The target is a bacterial P-II family nitrogen regulator.

Target sequence: MASSENPEAAAPAPDTDLWMVVAIIQPFRLDAVTLALEAIGGFGGMTVSDCRGFGRGKVAARLAGGPRDGDRREGTDVVDFKTKTRIDIAVAGRDQADLVVETVARAAHTGRLGDGKIFLFPLARAVRVRTSEEDERAL

Starting nanobody binder, numbered sequentially along the chain: EVQLVESGGGVVQPGGSLRLSCVASRIDIGEYSFAWYRQTPGNQRDWLATISPKGYIAYADSVKGRFTVSRDNAKNTVYLQMNSLRPEDTALYYCRDVFLGYWGQGTLVTVSS

A model of the two together, with the target as the first chain:
């Protein structure tokens, strides 16, 4: 067997072909994203969470604006997080995952600051708690 | 108003092939995802395949390897090539614009010996 310097550490993700799509989007876009995802088919469901985000634009404005940035000077200078919606979608197959990413990106897009981000990363395993089905069958 | 018109359905023997067409008007198929569905009497529409503007394609497990979705932007047409057809593929077949939500009227496929 040919090997790299550290084949076990350099090995690609497990060959499950399972993916997690995580989207952080503006809350008011959730309905549009949900409808678009339902319509592409093959959709097994999603988990939605409320969260707060702090972005690069807020940091830059805070550093550049100084004391004249108005009503942000009450008490401690705590970062003003914006409300966001997090969506988690487990997907079997890289083609399906890429379709999901494109669908969410298009449905969540406004063109303005704060549209959010989408992350795609591999899953080593999936297990359905009720049935013990694994991987693709768990999704 | 957007219109989607399916065609290419018909009667075919098991193991046969058909190519369905979905011709769109008043919508640029290169800008939207399109999906194929099918429906048997008394059941919900089953998703089969979707093609995105960037060309990402997903298939339902029941048709993967037998069906192929494609499109021709110049003819503003989405296709479903169906090979190795089985009696359980008998259904009314629809195309759908995923983002705007438009449906076609459907084309009937009957697989019968």
């Amino acid at each position: 067997m040919a090997s790299s310097e550290n084949p076990e550490a350099a090995a690609p993700a497990p060959d499950t072909d399972l993916w997690m799509v995580v989207a952080i989007i503006q809350p008011f876009r959730l309905d549009a994203v949900t409808l678009a995802l339902e319509a592409i088919g093959g959709f097994g469901g999603m988990t939605v969470s409320d969260c707060r985000g702090f972005g690069r634009g807020k940091v830059a404005a805070r550093l550049a604006g100084g004391p004249r940035d108005g009503d942000r000077r009450e008490g401690t200078d705590v970062v003003d997080f914006k409300t966001k919606t997090r969506i988690d979608i487990a997907v079997a197959g890289r083609d399906q995952a890429d379709l999901v990413v494109e669908t969410v990106a298009r449905a969540a897009h406004t063109g303005r600051l704060g549209d959010g981000k989408i992350f795609l990363f591999p899953l080593a395993r999936a297990v359905r708690v009720r049935t013990s089905e694994e991987d693709e069958r768990a999704l | 108003e957007v219109q989607l018109v399916e065609s290419g359905g018909g009667v075919v023997q098991p193991g046969g092939s058909l190519r369905l067409s979905c011709v769109a008007s008043r919508i640029d198929i290169g800008e939207y995802s399109f999906a194929w569905y099918r429906q048997t009497p008394g059941n919900q529409r089953d998703w089969l395949a979707t093609i995105s503007p960037k060309g990402y394609i997903a298939y339902a497990d029941s048709v993967k390897g037998r069906f192929t979705v494609s499109r021709d932007n110049a003819k503003n047409t989405v296709y479903l090539q169906m090979n190795s057809l089985r009696p359980e593929d008998t259904a009314l077949y629809y195309c759908r614009d995923v983002f705007l939500g438009y449906w076609g009227q459907g084309t009937l496929v009957t697989v019968s010996s």

All structures and outcomes here are computed predictions, not experimental results.

Is binding to the target worse or better with T50R+S52N?

Prediction: Far worse. In the starting binder's CDR2, Thr50 hydrogen-bonds to the backbone of target Ile40 and rests against Ile40 and Leu99, while Ser52 hydrogen-bonds to target Glu102. The edited binder cannot be placed reliably. Larger side chains may crowd this patch, though neither edit can be blamed alone.

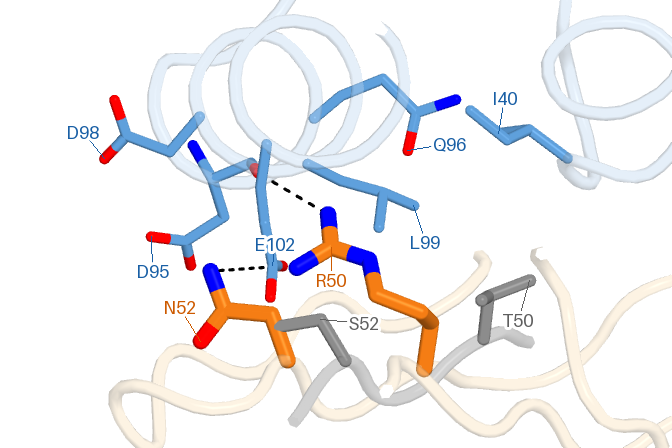
T50R+S52N, with old side chains in gray, new ones in orange, and target residues including Ile40, Leu99 and Glu102 in blue. Dashes in these pictures mark polar contacts in a single prediction; a bond that most other predictions lack is treated as absent in the text.

Is the D28A+I29V+G30S design a gain or a loss for binding, in your view?

Prediction: Seemingly a gain, and it becomes the baseline. None of these CDR1 positions holds a steady target contact before or after. Elsewhere, binder Phe99 gains contact with target Ala36, Thr103 and Arg106, while binder Pro53 leaves Arg106. The benefit may be indirect, through a change in loop shape.

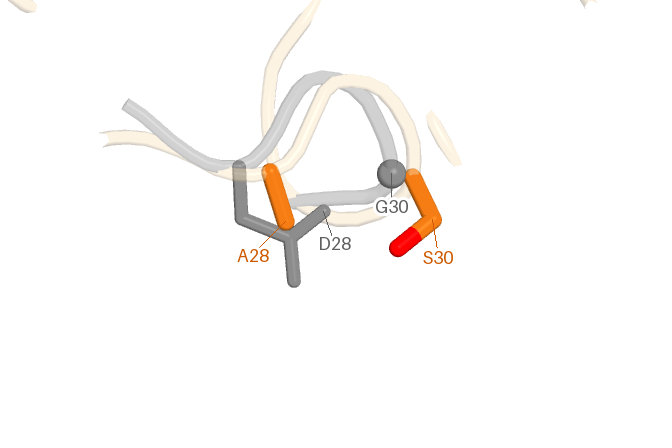
G30S and D28A, with no target residue near enough to draw.

Does binding rise after E31K?

Prediction: No, it falls sharply. This CDR1 residue keeps its backbone hydrogen bond to target Arg106, so the contacts do not explain the loss. Turning a negative charge positive near that arginine plausibly replaces attraction with repulsion.

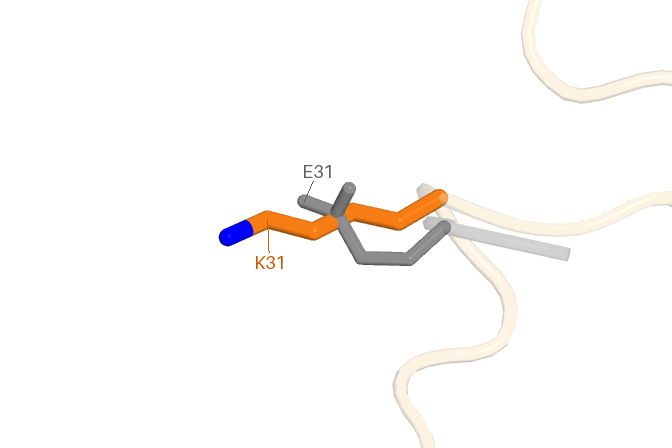
E31K, shown without target residues.

Before I57T goes on the order sheet, does it hurt binding?

Prediction: Yes, binding suffers. Both isoleucine and threonine at this CDR2 position only graze target Asp95, and binder Pro53 gains contact with target Glu102 and Arg106. These contacts offer no clear reason for the decline.

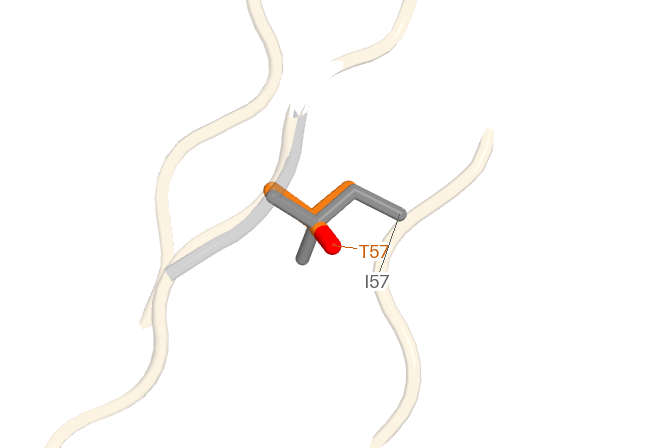
I57T, with no target residue within drawing range.

Does S52D enhance binding to the target?

Prediction: No, it greatly reduces binding. Binder Ser52 hydrogen-bonds to target Glu102 in the baseline, whereas the aspartate design finds no dependable pose. Replacing a hydrogen-bond donor with a negative charge probably repels the glutamate.

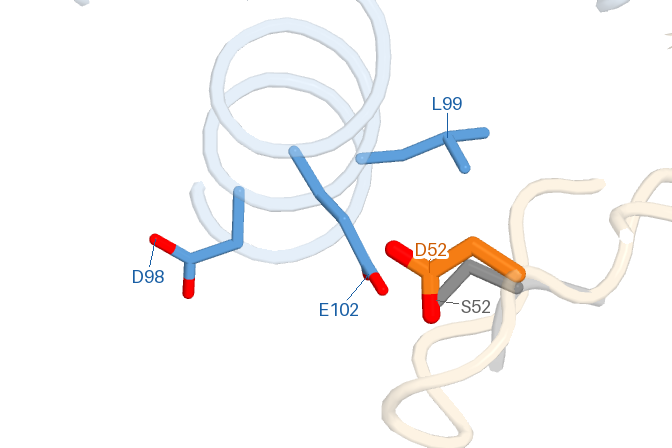
S52D laid onto the baseline pose, beside target Asp98, Leu99 and Glu102.

Is binding worse or better with V98W?

Prediction: Far worse. Val98 in the binder's CDR3 fits against target Ala36, Ala39 and Ile40, a nonpolar helix surface. With tryptophan, the binder's placement becomes uncertain, suggesting that the large ring has too little room.

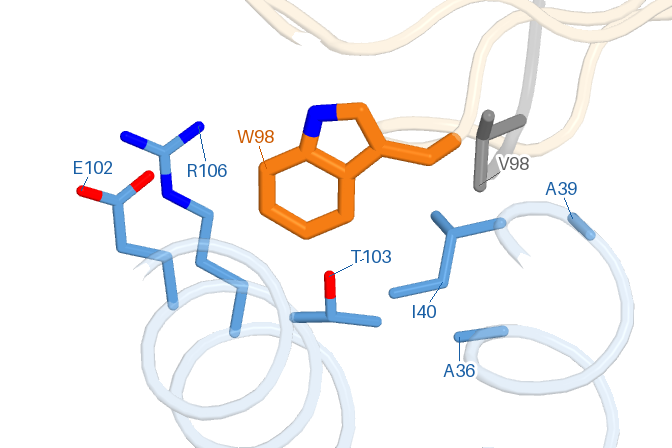
V98W among target residues including Ala36, Ala39 and Ile40.

Would you call T50M+F99N a gain or a loss for binding?

Prediction: Seemingly a large loss. Methionine lacks the hydroxyl that binder Thr50 offers to the backbone of target Ile40. Asparagine lacks the ring that Phe99, in CDR3, lays against target Ala36, Thr103 and Arg106. No convincing complex emerges, and either edit could be responsible.

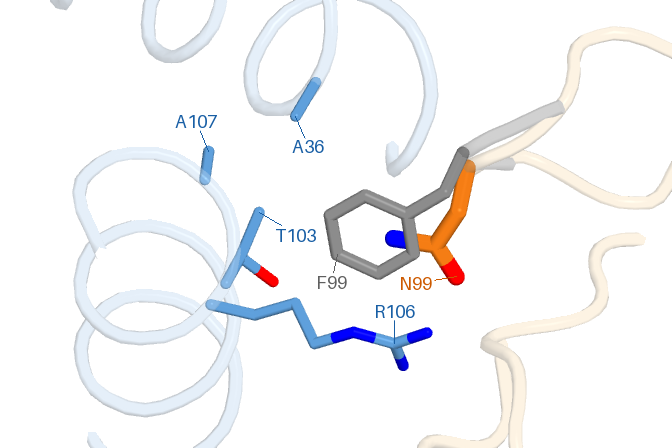
F99N overlaid on the baseline pose, near target Ala36, Thr103, Arg106 and Ala107.

Does binding rise after Y32S+T50Q+S52G?

Prediction: No, it stays about flat, and the baseline stands. In CDR1, position 32 loses its faint contact with target Arg106. Binder Gln50 keeps contact with target Leu99 but loses the hydrogen bond to Ile40, as does binder Trp47. Binder Gly52 gives up serine's bond to target Glu102. However, the backbone of binder Tyr56 now bonds to that glutamate and binder Pro53 leans on it, which may compensate.

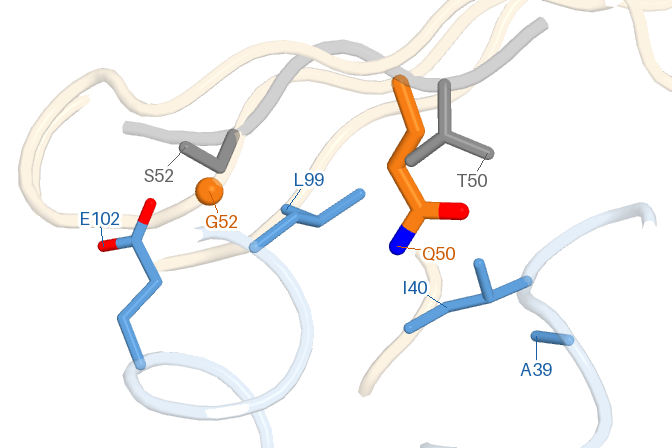
T50Q and S52G beside target Ala39, Ile40, Leu99 and Glu102.

Before you order T50S+A58G, does it hurt binding?

Prediction: No, it actually helps, and both CDR2 edits join the baseline. Binder Ser50 keeps its hydrogen bond and packing with target Ile40 but releases Leu99. Binder Ala58 rests on target Gln96, whereas glycine only brushes Gln96 and Leu99. Removing bulk while keeping the hydroxyl may ease the fit, though the two contributions cannot be separated.

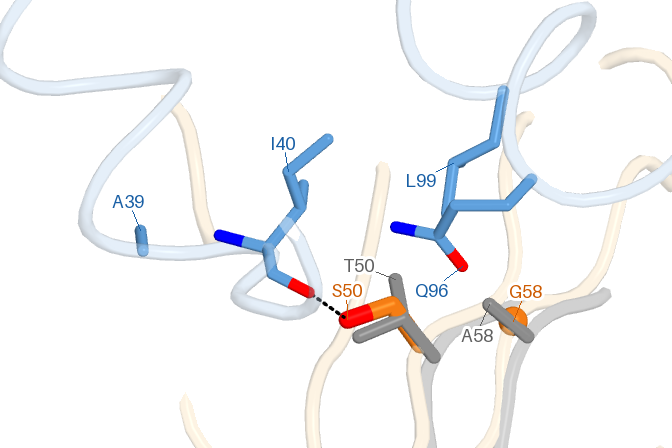
T50S+A58G with target Ala39, Ile40, Gln96 and Leu99.

Does S50V+R96L enhance binding?

Prediction: No, it reduces binding. Binder Val50 touches target Ile40 and Leu99 but cannot make serine's hydrogen bond. In CDR3, Leu96 scarcely reaches target Ala39, against which the arginine sits. Either loss may outweigh the added nonpolar contact.

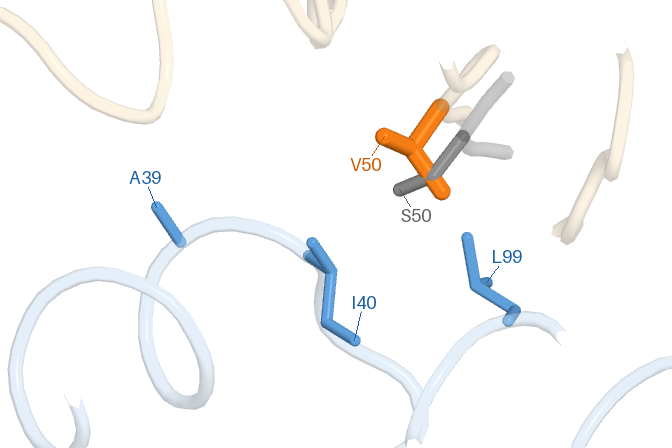
S50V beside target Ala39, Ile40 and Leu99.

Is binding worse or better with S33F?

Prediction: Better, and the edit is carried forward. Ser33 in CDR1 has no lasting target contact, but phenylalanine lies across target Glu102, Thr103 and Arg106. Its ring probably covers the carbon-rich parts of these polar helix residues. That appears to outweigh losing binder Glu31's backbone bond to target Arg106 and binder Arg96's packing against target Ala39.

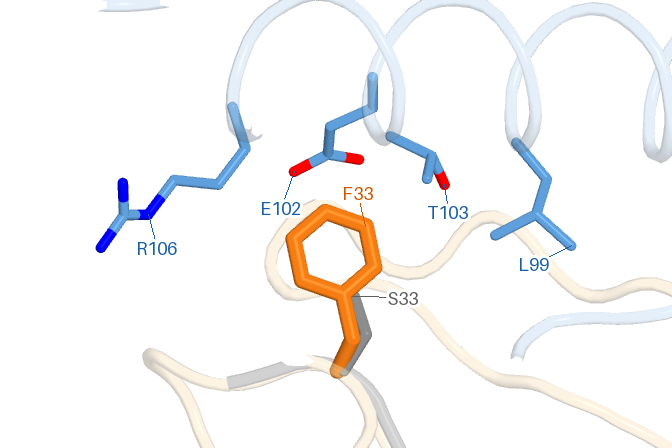
S33F with target Leu99, Glu102, Thr103 and Arg106.

In your view, is P53L a gain or a loss for binding?

Prediction: Seemingly a loss. Pro53 in CDR2 only skims target Glu102, while leucine forms a backbone hydrogen bond to it, and binder Glu31 regains its bond to target Arg106. Added bonds do not explain a loss; perhaps proline's rigidity helps hold the loop in shape.

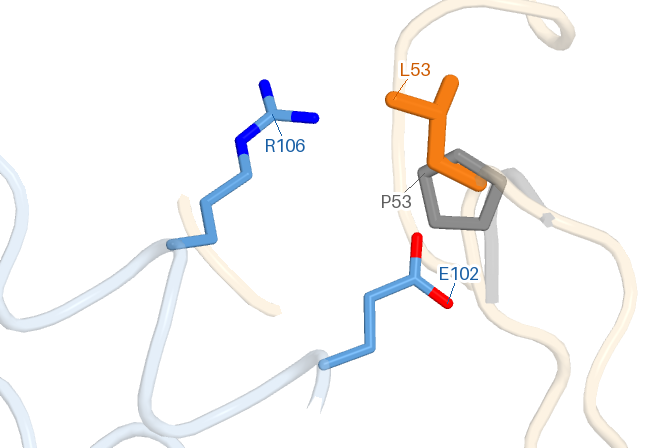
P53L near target Glu102 and Arg106.

Does binding rise after F33Q+I57T+R96W?

Prediction: No, it falls steeply. Binder Gln33 trades the ring's broad packing for a hydrogen bond to target Thr103. Binder position 57 stays peripheral, and Trp96 meets target Ala39 more fully than arginine does. Meanwhile, binder Ser50 and Val98 both lose their hold on target Ile40. The lost packing probably matters, but I57T is also unfavorable alone on an earlier baseline.

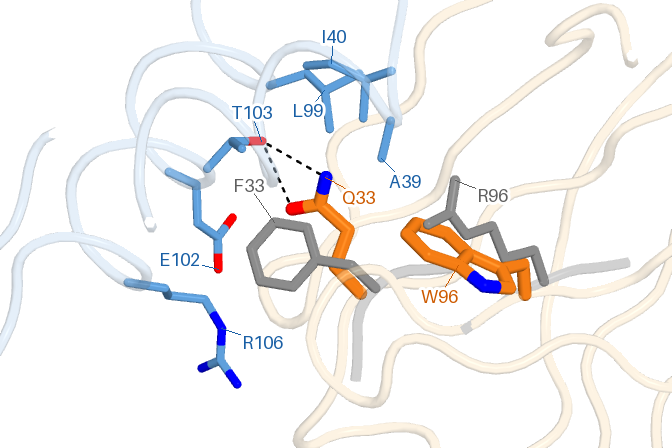
F33Q and R96W with target residues including Ala39, Glu102, Thr103 and Arg106.

Before P53K+G58F+F99Y goes on the order sheet, does it hurt binding?

Prediction: Yes, binding suffers badly, and no reliable pose remains. The binder loses a rigid proline near target Glu102, gains bulk near target Gln96 and Leu99, and adds a hydroxyl to the ring facing target Ala36, Arg106 and Ala107. Any of these could disturb the fit.

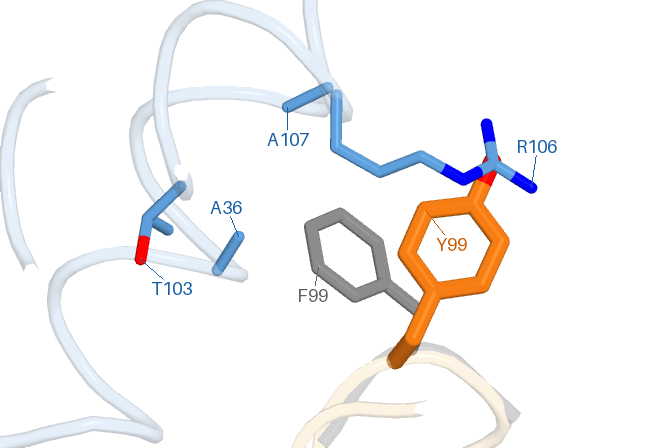
F99Y laid onto the baseline pose, beside target Ala36, Thr103, Arg106 and Ala107.

Does F33V+S52P enhance binding?

Prediction: No, it strongly reduces binding, leaving the binder's position in doubt. Valine is probably too short to span target Glu102, Thr103 and Arg106 as binder Phe33 does. Proline removes binder Ser52's hydroxyl, a partner for target Glu102, and may also distort CDR2.

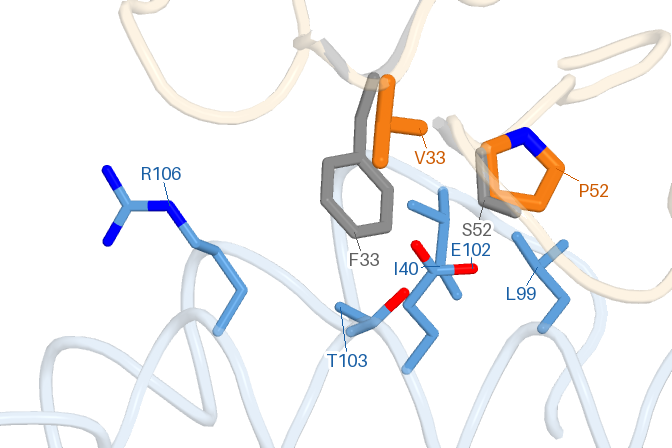
F33V+S52P overlaid on the baseline pose, with target residues including Glu102, Thr103 and Arg106.

Is binding worse or better with S52A?

Prediction: Far worse. Alanine removes only the hydroxyl through which binder Ser52 bonds to target Glu102, yet the design has no trustworthy pose. This suggests the bond matters greatly here. The earlier glycine design manages without it, possibly because another binder residue bonds to the glutamate instead.

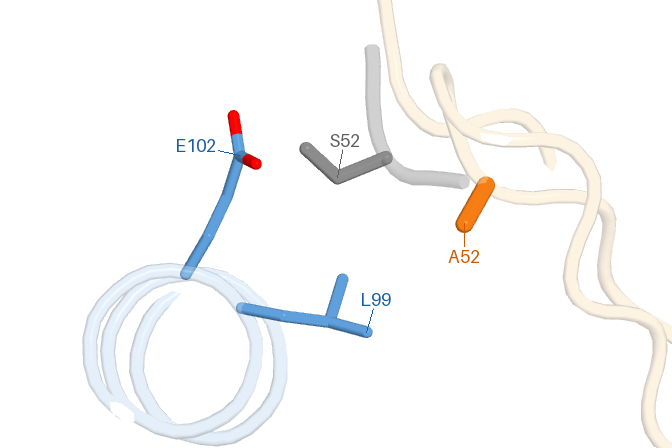
S52A beside target Leu99 and Glu102.

Would you judge Y59L+F99V a gain or a loss for binding?

Prediction: Seemingly a heavy loss. Position 59 in CDR2 grazes target Gln96 either way. Binder Val99 loses phenylalanine's contacts with target Ala36, Arg106 and Ala107, and neighboring Val98 also leaves Ala36. The missing ring at 99 is the likelier cause, although that edit is not isolated.

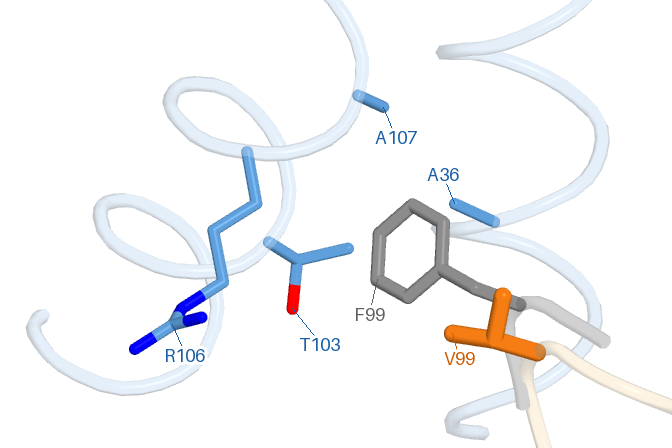
F99V with target Ala36, Thr103, Arg106 and Ala107.

Does binding rise after V98T+F99S?

Prediction: No, it falls a long way. Binder Thr98 keeps contact with target Ala39 but loses Ala36 and Ile40, and binder Ser99 holds none of phenylalanine's contacts. Small polar side chains seem poorly suited to covering this largely nonpolar patch.

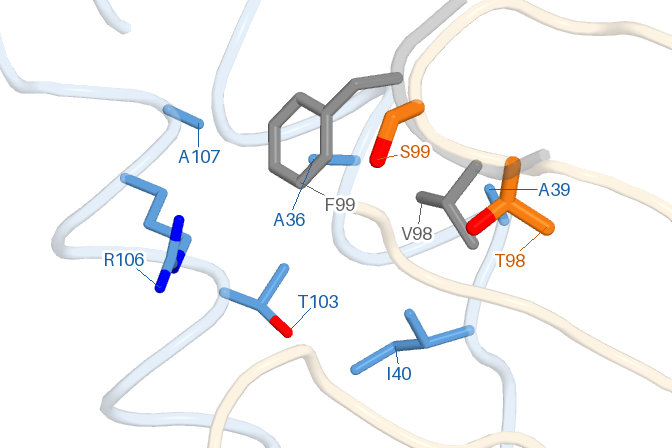
V98T+F99S with target residues including Ala36, Ala39, Ile40 and Arg106.

The best design overall carries D28A+I29V+G30S+S33F+T50S+A58G. It is predicted to bind far better than the start, with a confidently modelled interface.

Final sequence: EVQLVESGGGVVQPGGSLRLSCVASRIAVSEYFFAWYRQTPGNQRDWLASISPKGYIGYADSVKGRFTVSRDNAKNTVYLQMNSLRPEDTALYYCRDVFLGYWGQGTLVTVSS

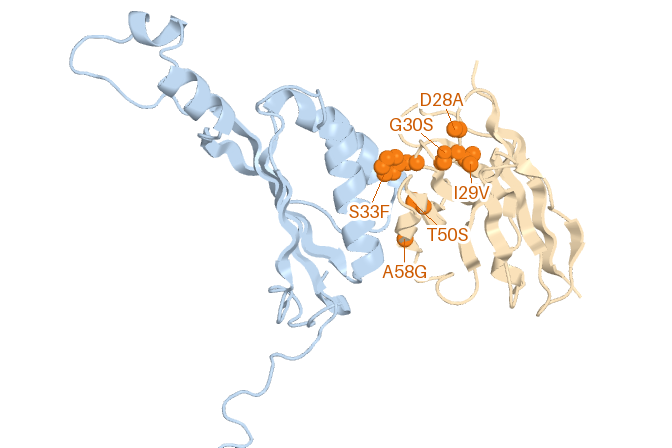
The final complex, with the target in pale blue, the binder in pale orange, and side chains that differ from the start as orange spheres.

The predictions favor a binder that covers the target's helices with well-sized nonpolar side chains. Binder Phe33 lies over target Glu102, Thr103 and Arg106, compact Val98 over target Ala36, Ala39 and Ile40, and Phe99 over target Ala36, Arg106 and Ala107. They also favor small hydroxyl side chains in CDR2, with Ser50 bonding to the backbone of target Ile40 and Ser52 to target Glu102. Glycine at binder position 58 is favored together with Ser50.

Unedited residues complete the modelled interface. Framework Tyr37 and Trp47 bond to the target backbone at Ala39 and Ile40, binder Lys54 meets target Glu102, and binder Tyr56 covers target Asp98, Leu99 and Glu102.

The predictions favor keeping binder Glu31, Pro53 and Ile57 despite their light contacts. They disfavor lysine at 31, aspartate or alanine at 52, tryptophan at 98, and designs that give up the rings at 33 or 99.